# Fitting a nanobody to a bacterial antitoxin

A surface that mixes hydrophobic side chains with charged ones poses a chemical problem: a binder must cover the greasy groups without burying charges that have no partner. Here that surface is formed by helices and loops of an antitoxin Xre/MbcA/ParS-like toxin-binding domain-containing protein from Burkholderiales.

Target sequence: MEPITRQFGNGTPFRSLLQALQTRITSYGTYIGSSERTLTVGMTKVTDMTPLQAHDIVTHGLPVVLAREMMDAYEVIAREALLQAIGVSERTLQRGRDEDRLLDSNATDRLIRLASITEQAIDVLGSKDAAEHWLSTPAIGLDQRRPIDLLQSSEGAELVKTLLIRMDYGVYS

Starting nanobody (VHH): EVQLVESGGGLVQAGESLRLSCAASGSISRIYSMGWYRQPPGKQREGVAAIYAKGGTVYAESVKGRFAISKANAKNTVYLQMNSLRPEDTAVYYCKVDSLSGDYWGQGTQVTVSS

In silico complex, binder last:
């Protein structure tokens, strides 16, 4: 597995980070799954993951380094909000420098959730900057709650996903 | 300098309609949403409706089905059609524009609904 130390942040487009995350998830799924070639062909977005692929990844765990790199790519959302969304401490991300350290299943599931919702928000709003601003701003359709603050639970995440779908389709009478 | 100019407020009877408009002037880049908020007497400001770049709309539950938000992209103008007005809709209504260059608020327009 190629090192996850590739530089991300202000100089790295967020879509490139999501693509790297998808490649990592696909490679990790290949390790767990039956055939490297089958998994490599099958996924272009985090949201394209099948429920079985997601289950296998969640139960295995994603690397802590991947979580750190993904969170470092966010430029607008406060780091404390990101940590609460995935359910890990800064200490877990910084002082656990073991390359083999894995997130537990809950944190893995919530990291995938954050990535999926970020990807969906980019698609709906047209840019990473708009998506991050929206995620960190109280939303009318969420009773003035910030979308990022609802990602701590599966119920909250569903409200955010549903709102994004509604924003995308522009339902008018 | 960016300015938001609201119009269309006034005094009406319950059951009647009003249409608010808000025109944004100045150079605003990358608007991703435009919306309406209101502040009822003695209460905190609350969100009413928003419209997003792809045309998607969201509404507060209290106005869903009665209010309709729309926009004219070429004029950076947002509208709020308010039908079946009730006394509890009485408030100062504020326009808001969210952009990458900043979030902007209008000065507000009074809407009063008498029984």
């Amino acid at each position: 597995m190629e090192p996850i130390t590739r530089q991300f942040g202000n100089g790295t487009p967020f879509r490139s980070l999501l693509q790297a995350l998808q490649t990592r998830i696909t490679s990790y799924g290949t390790y767990i799954g039956s055939s490297e070639r089958t998994l490599t062909v099958g996924m272009t977005k985090v949201t394209d993951m099948t429920p079985l692929q997601a289950h296998d990844i969640v139960t295995h765990g994603l690397p802590v380094v991947l979580a750190r790199e993904m969170m470092d790519a966010y430029e607008v959302i406060a780091r404390e909000a990101l940590l609460q969304a995935i359910g890990v401490s800064e200490r877990t991300l910084q002082r656990g420098r073991d390359e083999d350290r894995l997130l537990d299943s809950n944190a893995t599931d919530r990291l995938i959730r954050l990535a999926s919702i970020t990807e969906q928000a980019i698609d709906v709003l047209g840019s990473k900057d708009a998506a991050e601003h929206w995620l960190s701003t109280p939303a009318i359709g969420l009773d003035q709650r910030r979308p990022i603050d609802l990602l701590q639970s599966s119920e909250g995440a569903e409200l955010v996903k549903t709102l994004l779908i509604r924003m995308d389709y522009g339902v008018y009478s | 300098e960016v300015q938001l100019v609201e119009s269309g407020g006034g005094l009406v009877q319950a059951g009647e309609s009003l249409r608010l408009s808000c025109a944004a002037s100045g150079s605003i880049s990358r608007i991703y949403s435009m919306g309406w908020y209101r502040q009822p007497p003695g209460k905190q400001r609350e969100g009413v409706a928003a419209i997003y770049a792809k045309g998607g709309t969201v509404y507060a539950e209290s106005v869903k089905g009665r209010f309709a938000i729309s926009k004219a992209n070429a004029k950076n103008t947002v509208y709020l059609q308010m039908n079946s007005l009730r006394p509890e809709d009485t408030a100062v209504y504020y326009c808001k524009v969210d952009s990458l260059s900043g979030d902007y608020w209008g000065q507000g327009t009074q809407v009063t609904v008498s029984s």

All structures and binding effects here are computed, not measured. Numbering runs sequentially along each chain and follows no antibody scheme. Substitutions are always in the nanobody, and each variant is built on, and compared with, the current lead, the best design so far.

## 1. Y52R

In CDR2, Y52 rests against target L125 and M167. The Y52R variant's predicted affinity sinks far below that of the current lead. No reliable pose emerges, but a flexible, charged arginine is plausibly a poor replacement for tyrosine against these hydrophobic residues.

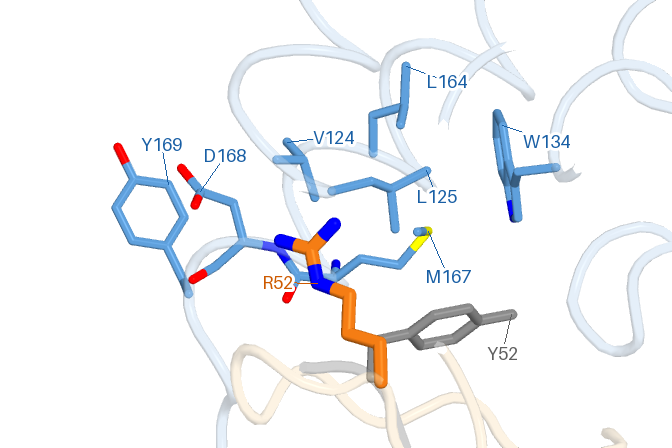
Y52R overlaid on the lead's pose, with the old side chain gray, the new one orange and target residues, including L125, W134 and M167, blue. Each close-up shows one of several predicted models, with close polar atoms joined by dashes; the text counts only contacts that most of the models share.

## 2. G55Y/T57W

G55 and T57, in CDR2, only graze target G170 and R166, respectively. G55Y/T57W is predicted to be detrimental to binding. Its placement is uncertain; two large rings may crowd the interface, or the loop may need glycine's flexibility.

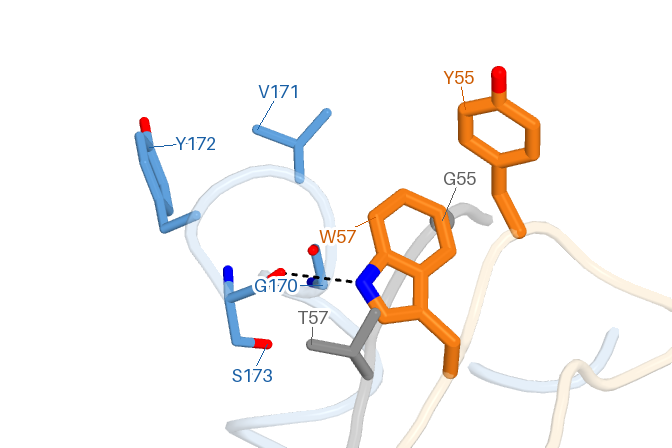
G55Y/T57W with target G170, V171, Y172 and S173.

## 3. A50P/Y59V

A50 and Y59 sit at opposite ends of CDR2, each brushing target I140. A50P/Y59V is a large predicted loss for binding. With no dependable pose, contacts cannot explain this, though proline might distort the strand supporting the loop.

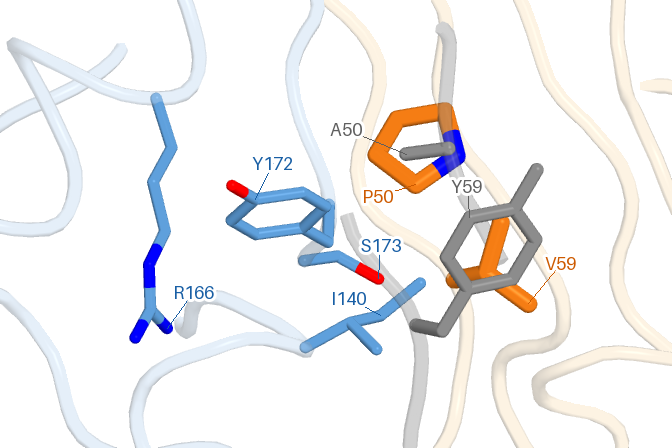
A50P/Y59V with target I140, R166, Y172 and S173.

## 4. Y32W/L100E

Y32 in CDR1 lies against target A130, while L100 in CDR3 makes no lasting contact. Y32W/L100E strengthens the modeled association and becomes the current lead.

W32 spans D129, A130 and H133 on a target helix, and binder D98 also comes to rest on H133. E100 has no consistent partner. The broader indole ring probably covers the helix better, although neither substitution is tested alone.

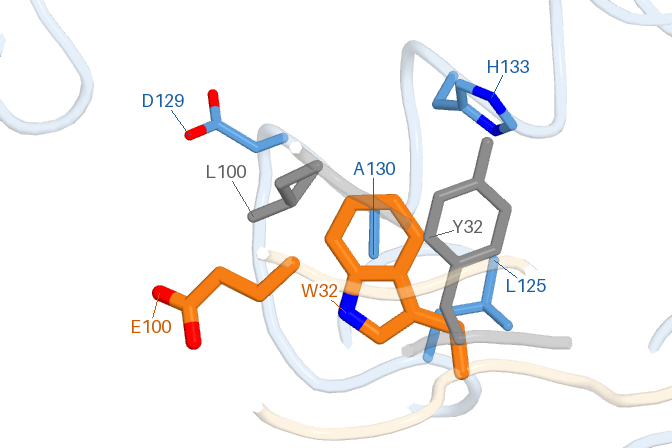
Y32W/L100E with target L125, D129, A130 and H133.

## 5. A50V/Y52E

A50 skims target I140, and Y52 now nestles against target L125, W134 and M167. Predicted engagement by the A50V/Y52E variant wanes sharply, leaving no trustworthy pose. Stripping water from a carboxylate in this hydrophobic patch is probably costly, and valine may contribute too.

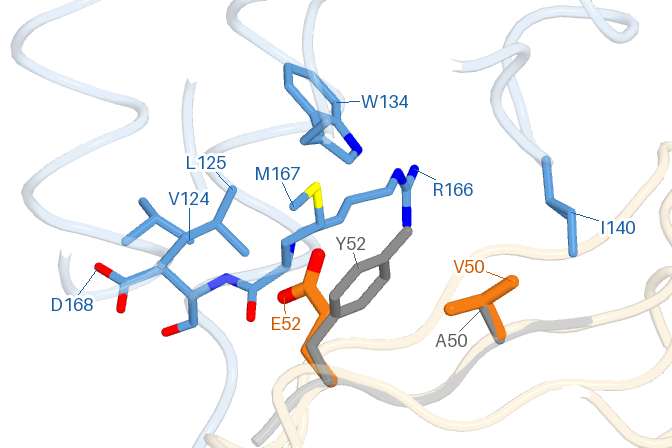
A50V/Y52E overlaid on the lead's pose, with target L125, W134, I140 and M167.

## 6. K54I/V58L

K54 in CDR2 forms a salt bridge with target D168, a hydrogen bond to the backbone of target D123, and a backbone-to-backbone one with target G170. V58 contacts target I140 and L163. The K54I/V58L variant's computed affinity falls far below the current lead's.

The pose is unresolved. Isoleucine cannot reproduce lysine's polar side-chain contacts, a likely cause, though leucine may also fit poorly.

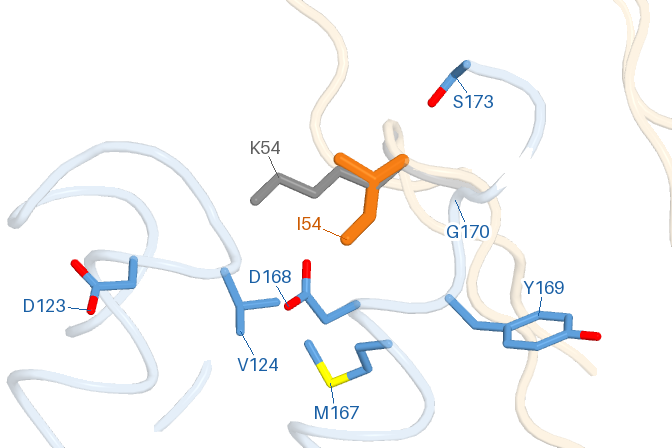
K54I overlaid on the lead's pose, with target D123, D168 and G170.

## 7. Y52W/D103T

Y52 covers target L125, W134 and M167, while D103 in CDR3 hydrogen-bonds to target H133. Y52W/D103T is expected to be highly detrimental to binding. No convincing complex results. Tryptophan may be too bulky here, but its effect cannot be separated from losing the aspartate.

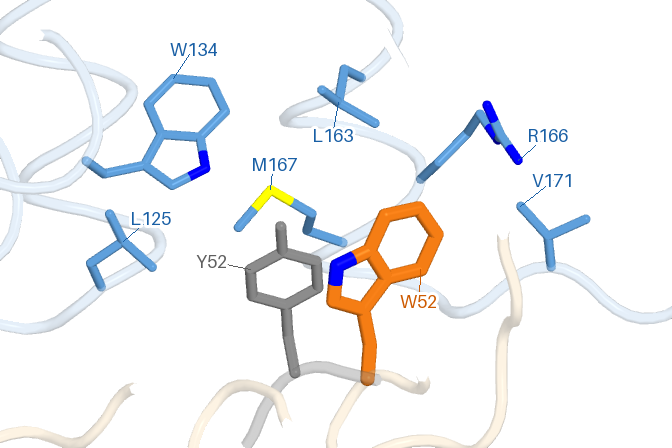
Y52W with target L125, W134, L163 and M167.

## 8. Y52F/K54H

Y52 occupies the hydrophobic patch, and K54 links to target D123, D168 and G170. Y52F/K54H is a large computed loss for binding, with no secure pose. Phenylalanine lacks the hydroxyl, and histidine is shorter than lysine and mostly uncharged; either difference could be responsible.

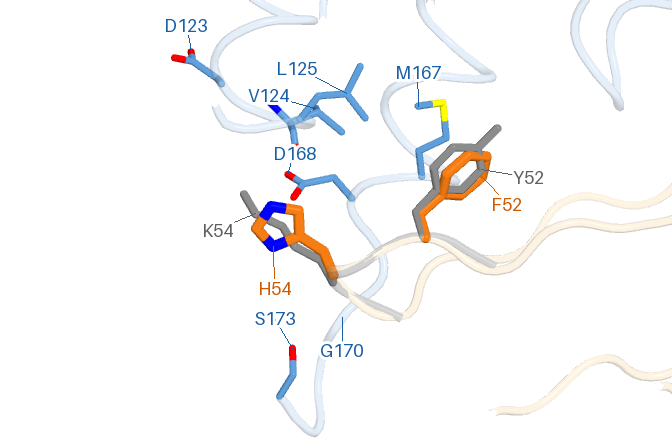
Y52F/K54H overlaid on the lead's pose, with target D123, L125, M167 and D168.

## 9. A53I

A53 lies between those CDR2 residues and has no stable target contact. A53I strengthens the predicted association and is carried forward.

I53 reaches target L125. This lone substitution earns the credit, probably because the longer branched side chain buries hydrophobic surface that alanine cannot reach.

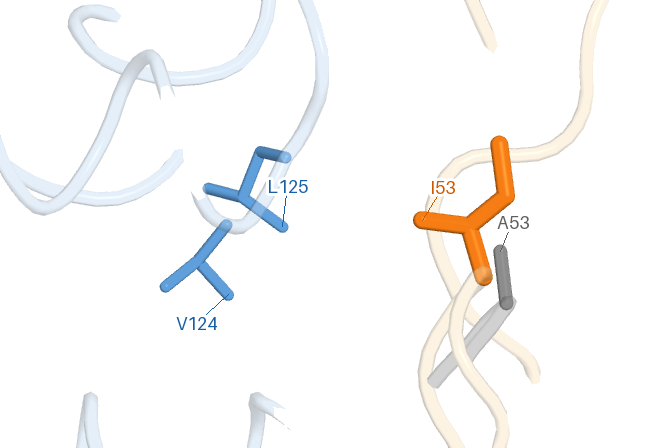
A53I with target V124 and L125.

## 10. T57D

T57 makes only glancing contact with target R166. Modeled engagement by the T57D variant persists about unchanged, so the current lead keeps threonine.

D57 nevertheless forms a salt bridge and a backbone hydrogen bond with target R166. Binder K54 also settles against target D168, and binder G56 gains a backbone-to-backbone hydrogen bond with target M167. The cost of desolvating polar groups may cancel these additions.

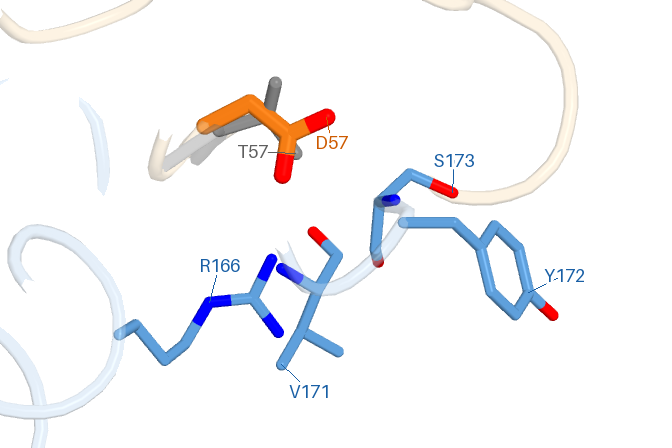
T57D with target R166, V171, Y172 and S173.

## 11. Y52E/Y59R

Y52 still meets target L125, W134 and M167, and Y59 lightly touches target I140 and G141. The Y52E/Y59R variant's expected affinity drops far below the current lead's. The geometry is uncertain, but charge in the hydrophobic patch is again a suspect, with arginine's share unknown.

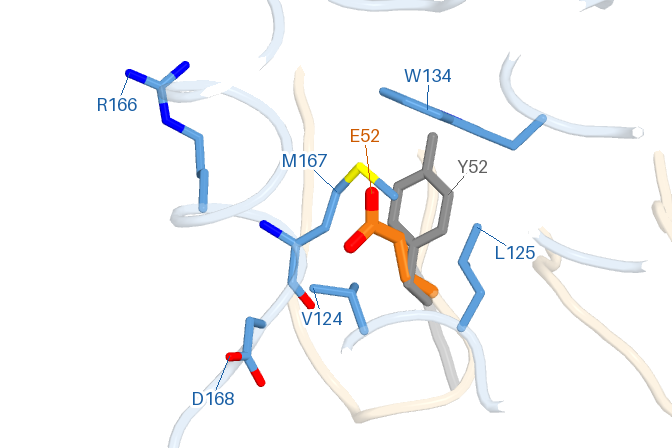
Y52E overlaid on the lead's pose, with target L125, W134 and M167.

## 12. Y52R/I53V

Y52 and I53 both lean on target L125, the tyrosine also reaching W134 and M167. Y52R/I53V is predicted to be severely detrimental to binding and yields no credible pose. Y52R is already damaging alone, so it may suffice as an explanation, whatever the shorter valine does.

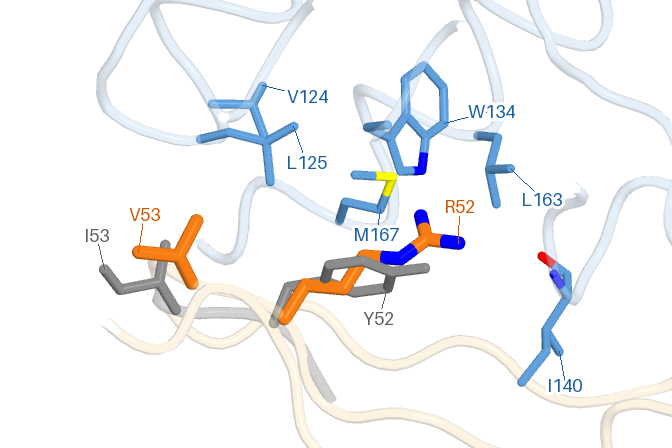
Y52R/I53V overlaid on the lead's pose, with target L125, W134 and M167.

## 13. T57E/S99D

T57 grazes target R166, and S99 in CDR3 has no regular partner. T57E/S99D is a predicted gain for binding and becomes the current lead.

Direct contacts do not explain it: E57 still only brushes R166, and D99 makes no lasting contact. Elsewhere, binder R30 gains a hydrogen bond to the backbone of target L125 and rests on target G126. Binder W32 trades target D129 for L125, and binder D98 leaves target H133. The pair may subtly reseat the nanobody.

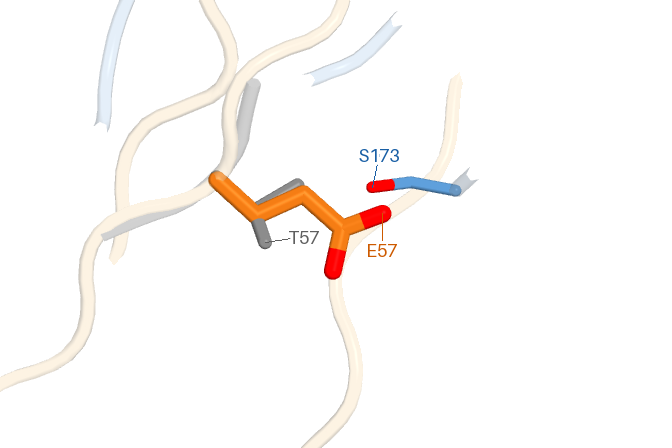
T57E with target S173, the previous lead overlaid on the new pose.

## 14. Y52R/Y104N

Y52 now sits against target W134 and M167, while Y104 in CDR3 lacks a stable contact. Y52R/Y104N greatly weakens the computed association. No pose is well defined, and arginine again seems the likelier cause, given its effect alone.

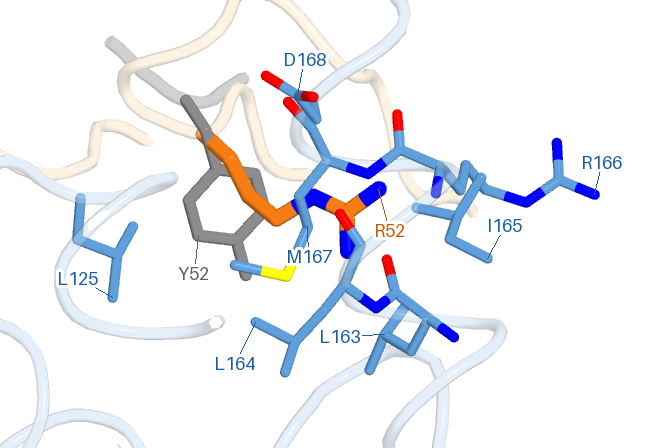
Y52R overlaid on the lead's pose, with target L125, L163 and M167.

## 15. A50W/D103T

A50 just reaches target I140, and D103 no longer has a consistent target partner. Predicted engagement by the A50W/D103T variant wanes steeply, without a reliable pose. Tryptophan may overfill the space at position 50, or threonine may disturb CDR3.

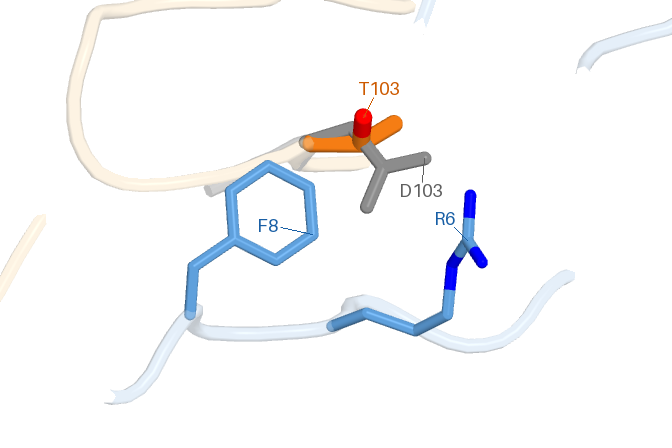
D103T overlaid on the lead's pose, with target R6 and F8.

## 16. S101W/G102S

Neither S101 nor G102, both in CDR3, touches the target consistently. The S101W/G102S variant's predicted affinity sinks below the current lead's. The new residues also find no lasting partners, so contacts offer no explanation; an altered loop shape is one possibility.

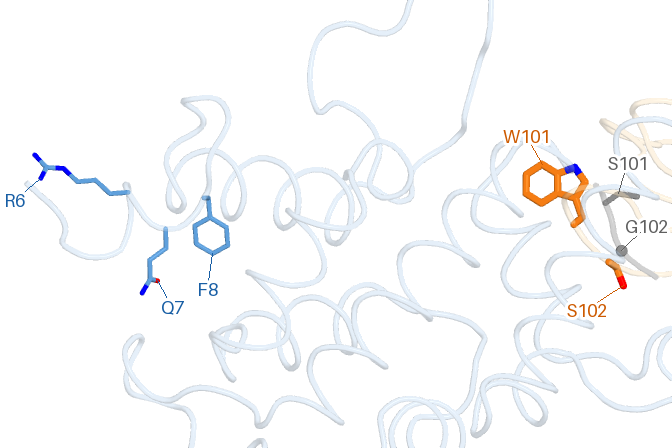
S101W/G102S with target R6, Q7 and F8.

## What this target wants

The best design is variant 13, carrying Y32W/A53I/T57E/S99D/L100E. It is predicted to bind far better than the starting nanobody, and its interface is modeled with confidence.

Final sequence: EVQLVESGGGLVQAGESLRLSCAASGSISRIWSMGWYRQPPGKQREGVAAIYIKGGEVYAESVKGRFAISKANAKNTVYLQMNSLRPEDTAVYYCKVDDESGDYWGQGTQVTVSS

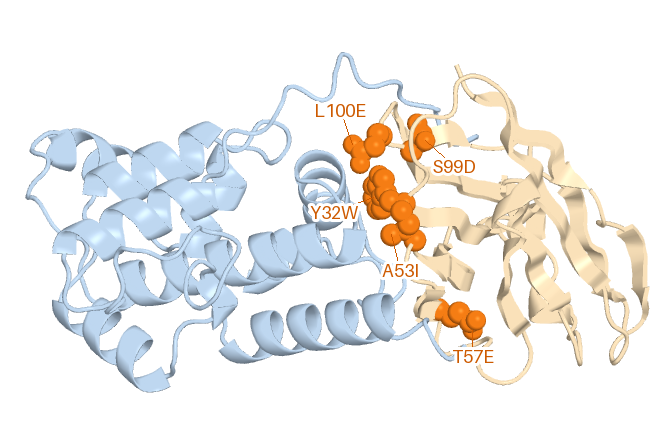
The final complex, with the target pale blue, the nanobody pale orange and side chains that differ from the start as orange spheres.

The predictions favor hydrophobic coverage from CDR1 and CDR2. Binder W32 provides a broad ring over target L125, A130, H133 and W134. Binder Y52 covers target W134 and M167, and the branched I53, the only gain isolated to one substitution, meets target L125. Binder V58 and framework Y37 both contact target I140.

Around this core, the models favor lysine at binder position 54 for target D168 and the D123 backbone, and arginine at 30 for the target L125 backbone. Acidic residues at binder positions 57, 99 and 100 accompany gains, but their individual value is unknown. E100 ends up hydrogen-bonded to target S127, yet close to the like charge of target D129.

The predictions argue most clearly against replacing binder Y52, especially with a charged residue, though only arginine is tested alone. Paired substitutions also caution against losing K54, putting proline or larger side chains at 50, and adding big rings at 55, 57 or 101. They favor keeping the CDR2 tyrosine and lysine while extending hydrophobic contact beside them.